# Fitting a nanobody to the tail and helices of a YcgL domain

The most distinctive residue of this site was the leucine at the very end of the target chain, surrounded by side chains from the nanobody's CDR1, CDR2 and framework. The target was the YcgL domain-containing protein CAL65_18275 from Gammaproteobacteria. Every structure and binding effect here was computed, not measured.

Target sequence: MHCSIYKGRRNEDTYLFIPCKDDFSSVPEAVLKALGEPIHVMDLVLTPERRLARSEAKEVLSGLLHKGCYVQLPPRDEELL

Starting nanobody (VHH): QVQLQESGGGLVQAGGSLRLSCAASRSLSSFYIMNWYRQPPGMQRELVATILSRNLTDYADSVKGRFTISRDRARNTVYLQMNSLKPEDTGVYYCNAHDRYPPSPGGGEYWGQGTQVTVSS

Folding the sequences together gives this model.
Amino acid sequence: MHCSIYKGRRNEDTYLFIPCKDDFSSVPEAVLKALGEPIHVMDLVLTPERRLARSEAKEVLSGLLHKGCYVQLPPRDEELL
Amino acid sequence: QVQLQESGGGLVQAGGSLRLSCAASRSLSSFYIMNWYRQPPGMQRELVATILSRNLTDYADSVKGRFTISRDRARNTVYLQMNSLKPEDTGVYYCNAHDRYPPSPGGGEYWGQGTQVTVSS
């Protein structure tokens, strides 16, 4: 599955994954507002077996398939909800 | 199956304060974002405050500096502290959350039933 990865101008430790480059139509307004202007980082082909630095590929694929986006938060536990 | 229950609304004089609570039926860490929306009388629902992490929060311009969103992980609760309230803050306030791992297509977004806030002049 192809996806495009963006970071937020207001927080460079939070990443947004979407299935179609520059198509933010499935991203909740609150996410886009909180992150600020999305800055394109890279494109990749994602498979369930693909190794990612901070997330499981299956979790990202689930978000992309079910919601049309996936938000990767900073890894430190005290910063999560 | 996820329940969000708002509380803390009421009638308050302009300049006063209220704290809204949104209790979730699951661990807050199962969501990647939680929001407060409000619906003023006769108007569309509007985004008021957002929390993605302890340090990543955002606010509508009209409430910035007066409202604070926060969370208590032990109680599975998100708060909206509302200070310096104005009559234009009147409306029904809704809690909203999105699953980190949506369980099905089109699923994973949850809303509370709302709590009424009325600010008199």

Numbering runs sequentially along each chain, and replacements always refer to the binder. Besides the tail ending in Leu81, the starting design touched the target's Glu29 to Leu35 helix, a hydrophobic patch at Val71 and Leu73, and the helical residues Glu59, His66 and Lys67.

## Around the tail and the Ala30 helix

The first variant was p.Ile51Leu/p.Tyr101His. Ile51 in CDR2 rested against target Leu81, while Tyr101 in CDR3 packed against target Glu59 and hydrogen-bonded to it. Once both replacements were in, predicted affinity was about unchanged, so the starting design stayed. Leu51 and His101 kept their packing partners, but the bond to Glu59 disappeared, suggesting that it was dispensable in this setting.

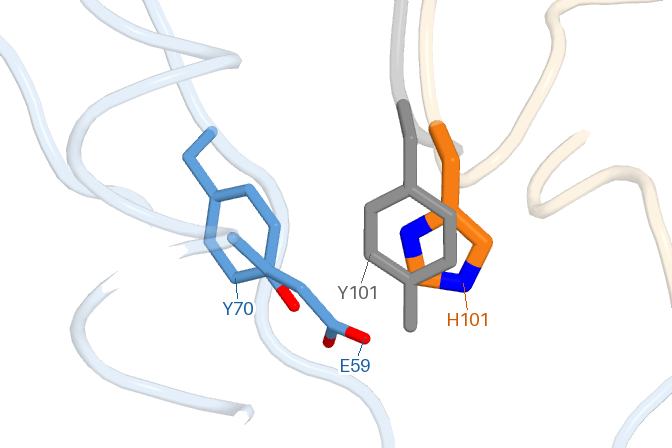
The p.Tyr101His replacement beside target Glu59 and Tyr70, with the old side chain gray, the new one orange and target residues blue. In every panel, a dashed line is a polar contact in that particular model; the text counts only contacts that most of the models share.

Next, p.Thr50Ser trimmed a CDR2 residue that only grazed target Ala30 and Ala34. The predicted outcome was a binder on par with the start, and it was not kept. Ser50 still brushed Ala30, so the missing methyl group had probably contributed little.

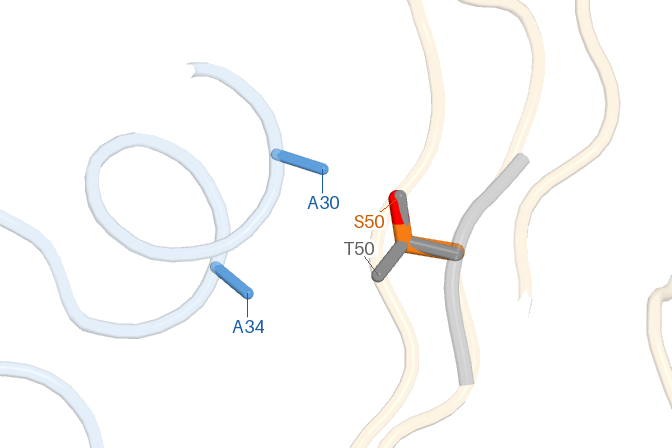
The p.Thr50Ser replacement with target Ala30 and Ala34.

With p.Asp58Trp, the change fell on a CDR2 aspartate that formed salt bridges to target Arg10 and Lys33 and lay against Lys33 and Ala34. Against the modelled target, this made for an essentially unchanged binder, and Asp58 stayed. Trp58 leaned on Lys33, while binder Thr50 and Leu52 reached target Ala34. The added packing may have offset the lost charge pairing.

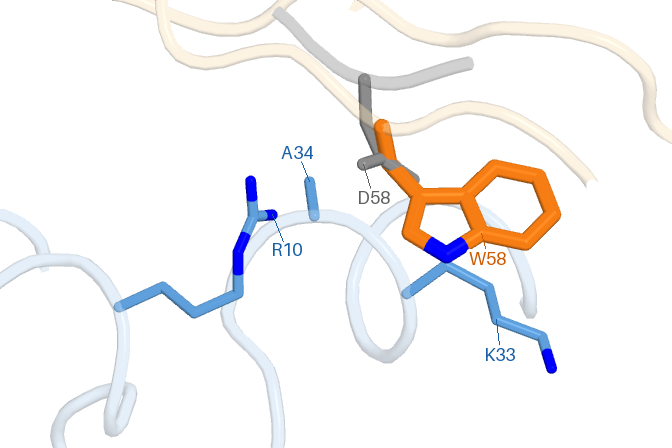
The p.Asp58Trp replacement with target Arg10, Lys33 and Ala34.

In CDR1, p.Ser29Met lengthened a residue that just skimmed target Leu81. Basically, it pushed predicted binding nowhere and was dropped. Met29 reached target Glu79, but binder Leu28 and Ile51 came away from Leu81, which looked like an even trade along the tail.

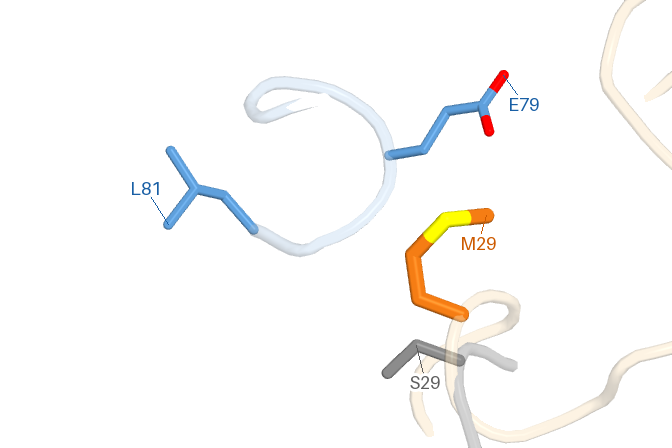
The p.Ser29Met replacement with target Glu79 and Leu81.

Also in CDR1, p.Ile33Leu reshaped a side chain sitting on target Ala30 and Val31. The prediction flagged a possible affinity gain, and this became the best design so far. Leu33 touched target Pro28 and Val31. Moving the branch one carbon away from the backbone may have suited the hydrophobic start of this helix, even though some framework hydrogen bonds to the tail were lost.

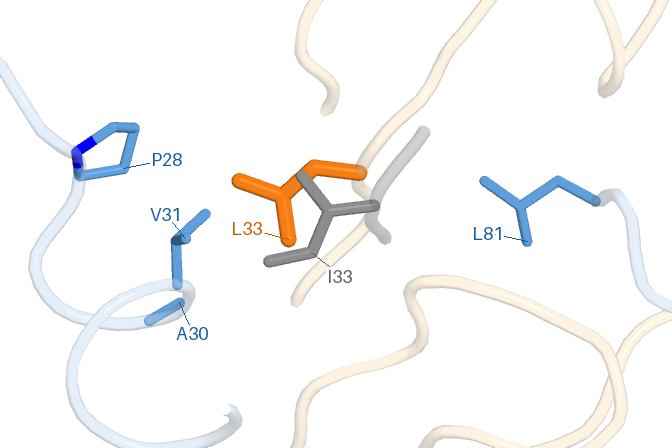
The p.Ile33Leu replacement with target Pro28, Ala30, Val31 and Leu81.

On that background, p.Asp58Trp again replaced the aspartate paired with target Arg10 and Lys33. My read of the prediction was probably no real difference, and it was not adopted. Trp58 covered target Lys33 and Ala34, and binder Leu56 gained packing nearby, while binder Tyr59 lost its backbone bond to Lys33. Again, nonpolar contact seemed to substitute for polar contact.

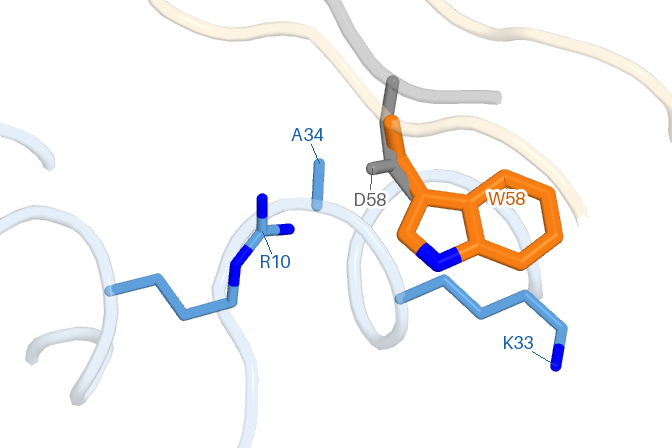
The p.Asp58Trp replacement near target Arg10, Lys33 and Ala34.

## The Lys67 edge and the tail at Glu79

In CDR3, p.Gly108Gln added a side chain where glycine had hardly reached target Lys67. With it in the sequence, expected affinity stayed about level, and glycine was retained. Gln108 found no lasting partner, which probably explained the indifference, although binder Gly107 gained a backbone bond to target His66.

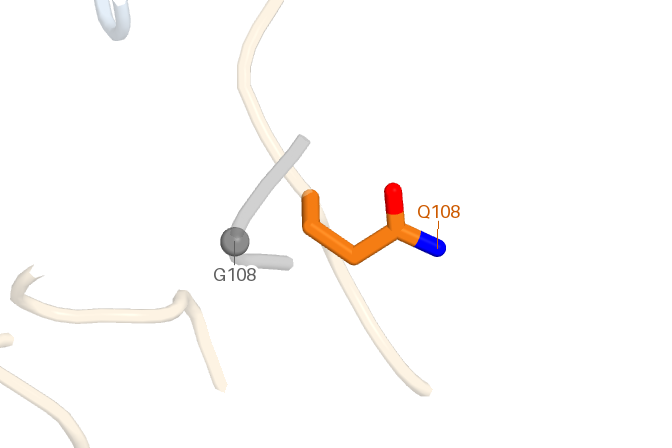
The p.Gly108Gln replacement, with no target residue close enough to draw.

The p.Arg54Leu variant changed a CDR2 residue that lay against target Glu79 and shared a backbone-to-backbone hydrogen bond with it. It came out as likely tighter than the best design so far in the prediction, and Leu54 was carried forward with Leu33. Both interactions survived, and binder Leu56 settled onto target Thr14 and Ala34. A backbone bond needs no charged side chain, and the arginine had shown no salt bridge to the acidic tail. Leucine may simply have helped the loop pack.

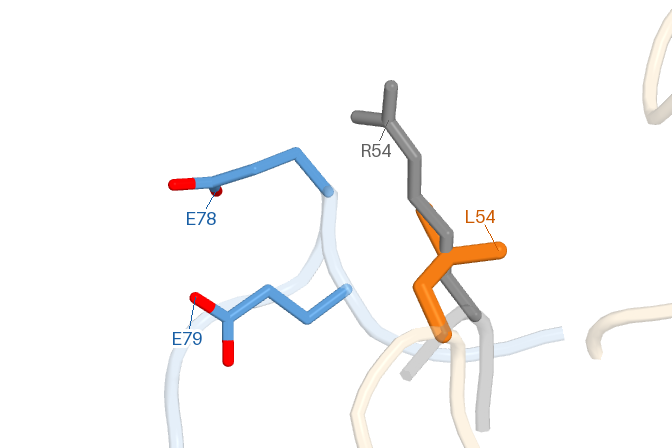
The p.Arg54Leu replacement with target Glu78 and Glu79.

Next door, p.Asn55Asp altered an asparagine that hydrogen-bonded to target Glu79. Against the target, this made for a far worse predicted binder, and it was discarded. Asp55 held no stable contact, and binder Leu28, Met34 and Ile51 all lost target Leu81. Aspartate lacks the amide's hydrogen-bond donor and would repel glutamate, so it plausibly unsettled the tail.

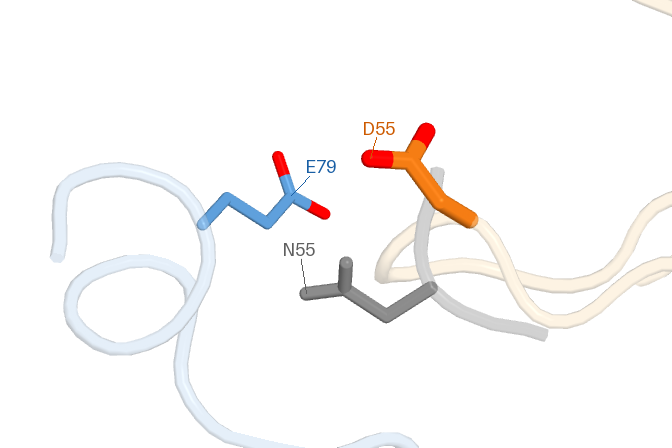
The p.Asn55Asp replacement with target Glu79.

## The hydrophobic patch at Val31, Val71 and Leu73

The pair p.Leu52Gly/p.Tyr59Lys changed CDR2 where Leu52 touched target Leu73 and the Tyr59 backbone bonded to target Lys33. In short, it pushed predicted binding sharply downward and was dropped. The model could not place this variant reliably. Losing hydrophobic bulk and loosening the loop with glycine was a plausible cause, but the lysine could also have contributed.

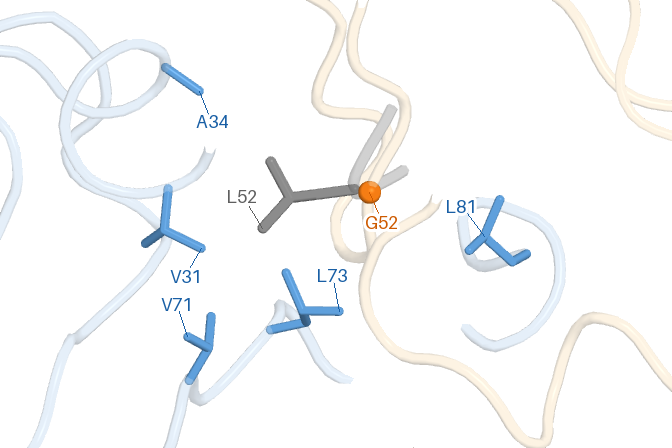
The p.Leu52Gly replacement laid onto the earlier design's pose, with target Val31, Ala34, Val71, Leu73 and Leu81.

In CDR1, p.Tyr32Ile replaced an aromatic ring resting on target Val71. The flag here was a large predicted affinity loss, so Tyr32 stayed. Ile32 touched target Val71 and Leu73, but binder Leu33 lost target Pro28 and Ala30, and binder Met34 lost target Leu81. The ring may have seated the surrounding loop in a way that a shorter, branched side chain could not.

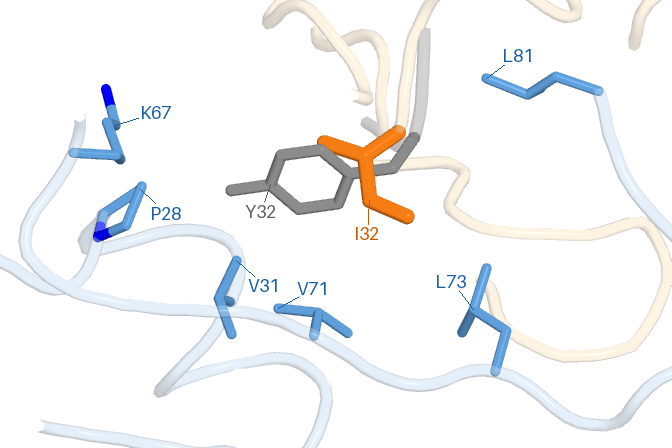
The p.Tyr32Ile replacement among target Pro28, Val31, Lys67, Val71, Leu73 and Leu81.

Then came p.Leu52Ile/p.Pro105Tyr, changing the CDR2 contact with target Leu73 and a CDR3 proline lying on target His66. My read of the model was probably a gain in affinity, and both replacements joined the best design so far. Ile52 now met target Val31, while binder Tyr32 and Arg100 took over Leu73. Tyr105 had no persistent partner, and CDR3 lost backbone bonds to His66. Repacking of the patch seemed the likelier benefit, but neither replacement was tested alone.

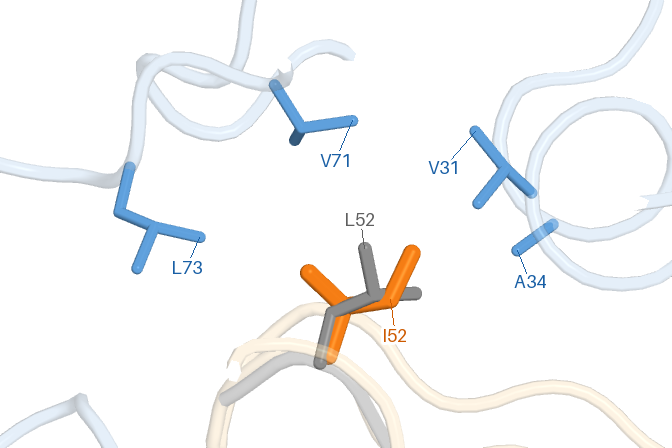
The p.Leu52Ile replacement with target Val31, Ala34, Val71 and Leu73.

## From Lys33 back to the tail

The p.Asp58Trp replacement returned, with the aspartate now lying against target Lys33 and Ala34 and salt-bridged to the lysine. Once tryptophan was in, computed affinity was again about the same, and Asp58 remained. Trp58 kept that packing, suggesting that the charge was optional when a large side chain covered the same surface.

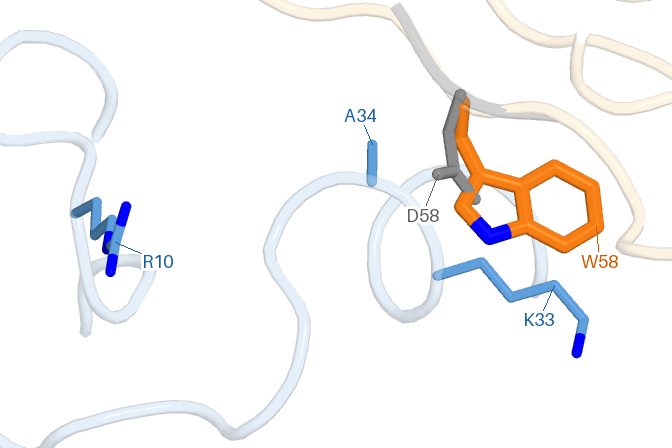
The p.Asp58Trp replacement alongside target Arg10, Lys33 and Ala34.

The p.Asn55Tyr/p.Asp58Ser variant changed that same aspartate along with the asparagine bonded to target Glu79. The predicted outcome was a far looser binder than the best design so far, and it was set aside. Tyr55 lay against target Pro74 and Arg76 instead, Ser58 kept only target Ala34, and binder Leu28 and Ile51 lost target Leu81. The resemblance to p.Asn55Asp pointed toward the missing asparagine, though the serine could have shared the blame.

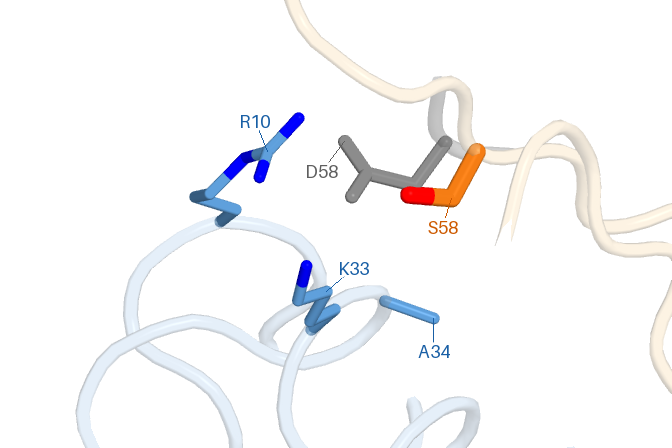
The p.Asp58Ser replacement with target Arg10, Lys33 and Ala34.

In p.Met34Leu/p.Tyr101His, the old residues were a CDR1 methionine touching target Leu81 and the CDR3 tyrosine bonded to target Glu59. Against the modelled target, the pair made for a much worse binder and was rejected. His101 still touched Glu59, but Leu34 made no steady contact, binder Leu28 and Ile51 left Leu81, and binder Leu54 lost its backbone bond to target Glu79. Since His101 had been tolerated in another pairing, I suspected the loss of methionine's reach.

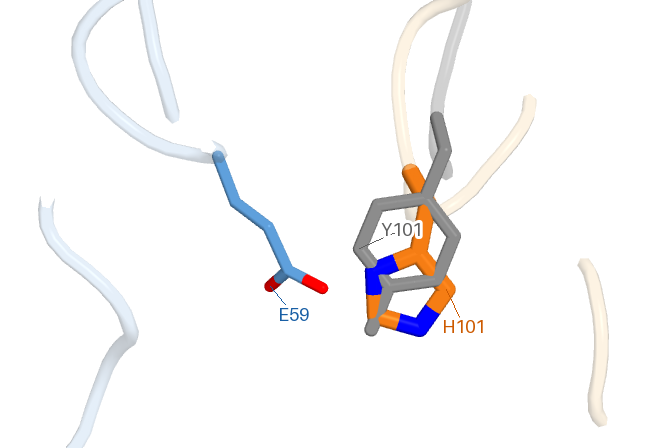
The p.Tyr101His replacement with target Glu59.

## The Ala30 and Val31 face, and Glu59

With p.Tyr32Asp, a carboxylate replaced the CDR1 ring that by now contacted target Val31, Val71 and Leu73. Basically, it drove predicted binding far downward and was not kept. No trustworthy bound arrangement emerged, so contacts could not explain the result. Burying a charge among those nonpolar residues would be costly and, as with isoleucine, the ring was gone.

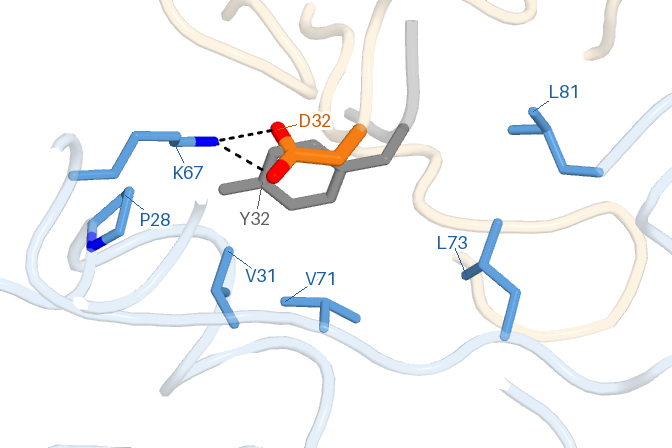
The p.Tyr32Asp replacement among target Pro28, Val31, Lys67, Val71, Leu73 and Leu81.

In CDR2, p.Thr50Arg replaced a threonine now resting on target Ala30. The prediction flagged a large affinity loss, and Thr50 stayed. This complex could not be modelled with confidence either. Given that serine had been tolerated earlier, the space probably suited a small residue and could not take a long, charged one.

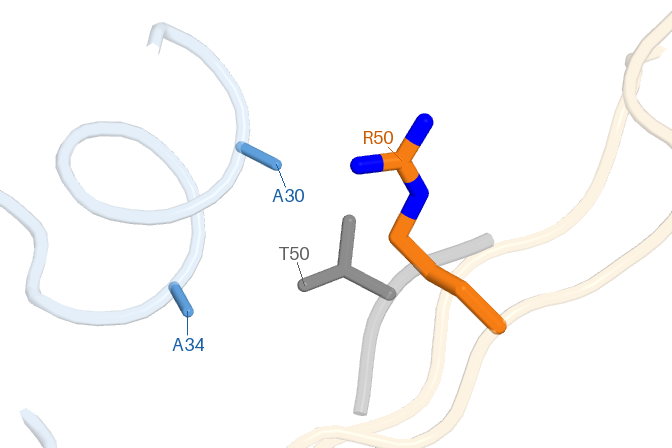
The p.Thr50Arg replacement with target Ala30 and Ala34.

The p.Leu33Ile/p.Leu56Asn variant reverted the CDR1 leucine on target Pro28, Ala30 and Val31 and changed the CDR2 leucine on target Thr14 and Ala34. My read of the prediction was probably a large loss in affinity, and both leucines stayed. Ile33 no longer reached Pro28, Asn56 only skimmed its partners, and binder Thr50 and Ile52 came off the helix. Both replacements may have hurt, since the first undid an earlier gain and the second made a hydrophobic contact polar.

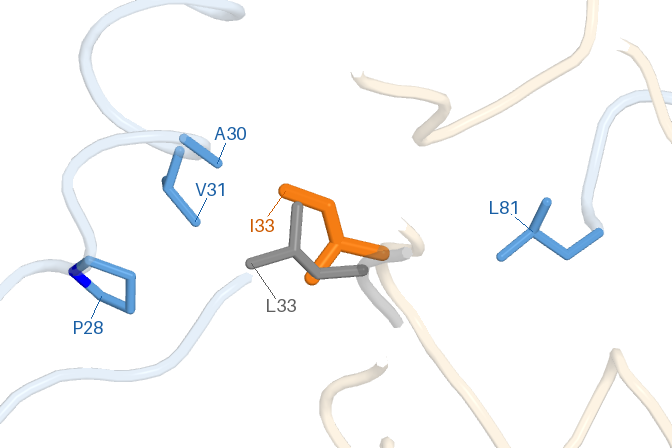
The p.Leu33Ile replacement with target Pro28, Ala30, Val31 and Leu81.

In p.Ile52Leu/p.Tyr101Glu, the changes fell on the CDR2 isoleucine against target Val31 and the CDR3 tyrosine bonded to target Glu59. Once both were in, predicted affinity was lower, and neither was kept. Leu52 returned to target Leu73, which binder Tyr32 and Arg100 lost, and Glu101 placed a negative charge near Glu59. Repulsion, reversed packing or both could have been responsible.

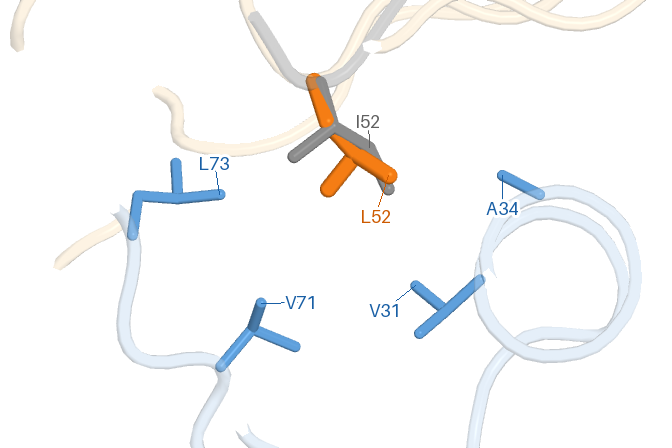
The p.Ile52Leu replacement with target Val31, Ala34, Val71 and Leu73.

## The whole interface

The overall best design carried p.Ile33Leu/p.Leu52Ile/p.Arg54Leu/p.Pro105Tyr. It was predicted to be a far better binder than the start, with a confidently modelled interface.

Final sequence: QVQLQESGGGLVQAGGSLRLSCAASRSLSSFYLMNWYRQPPGMQRELVATIISLNLTDYADSVKGRFTISRDRARNTVYLQMNSLKPEDTGVYYCNAHDRYPPSYGGGEYWGQGTQVTVSS

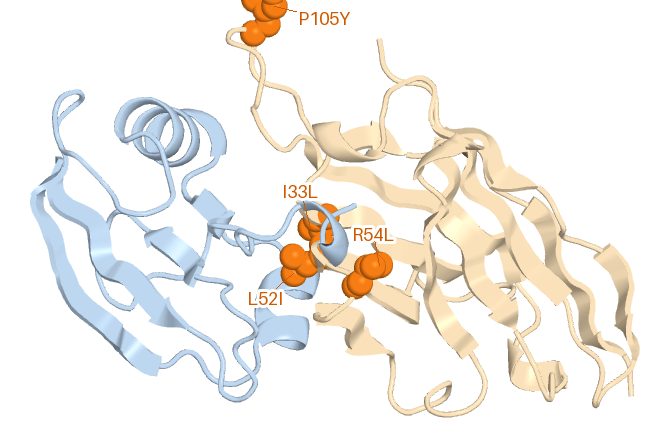
The whole final complex, with the target pale blue, the binder pale orange and side chains that differ from the start as orange spheres.

The predictions favored closely fitted hydrophobic side chains over the target's Pro28, Ala30, Val31, Ala34, Val71 and Leu73. On the binder, that meant tyrosine at 32, leucine at 33, a small residue at 50 and probably leucine at 56. Isoleucine at 52 was favored in combination with Tyr105.

They also favored keeping the target's tail in place, with binder Leu28, Met34 and Ile51 around target Leu81 and framework Arg71 and Arg73 bonded to the tail's backbone. Target Glu79 was best served by leucine at binder position 54 and the hydrogen-bonding amide of Asn55.

Binder position 58 accepted either aspartate or tryptophan, and the changes tried at 29 and 108 made little difference. The predictions argued against acidic residues at binder positions 32 and 55, and possibly 101, against a long charged side chain at 50, and against giving up the ring at 32. Shortening Met34 or stripping position 52 to glycine also looked risky, although each was seen only in a pair.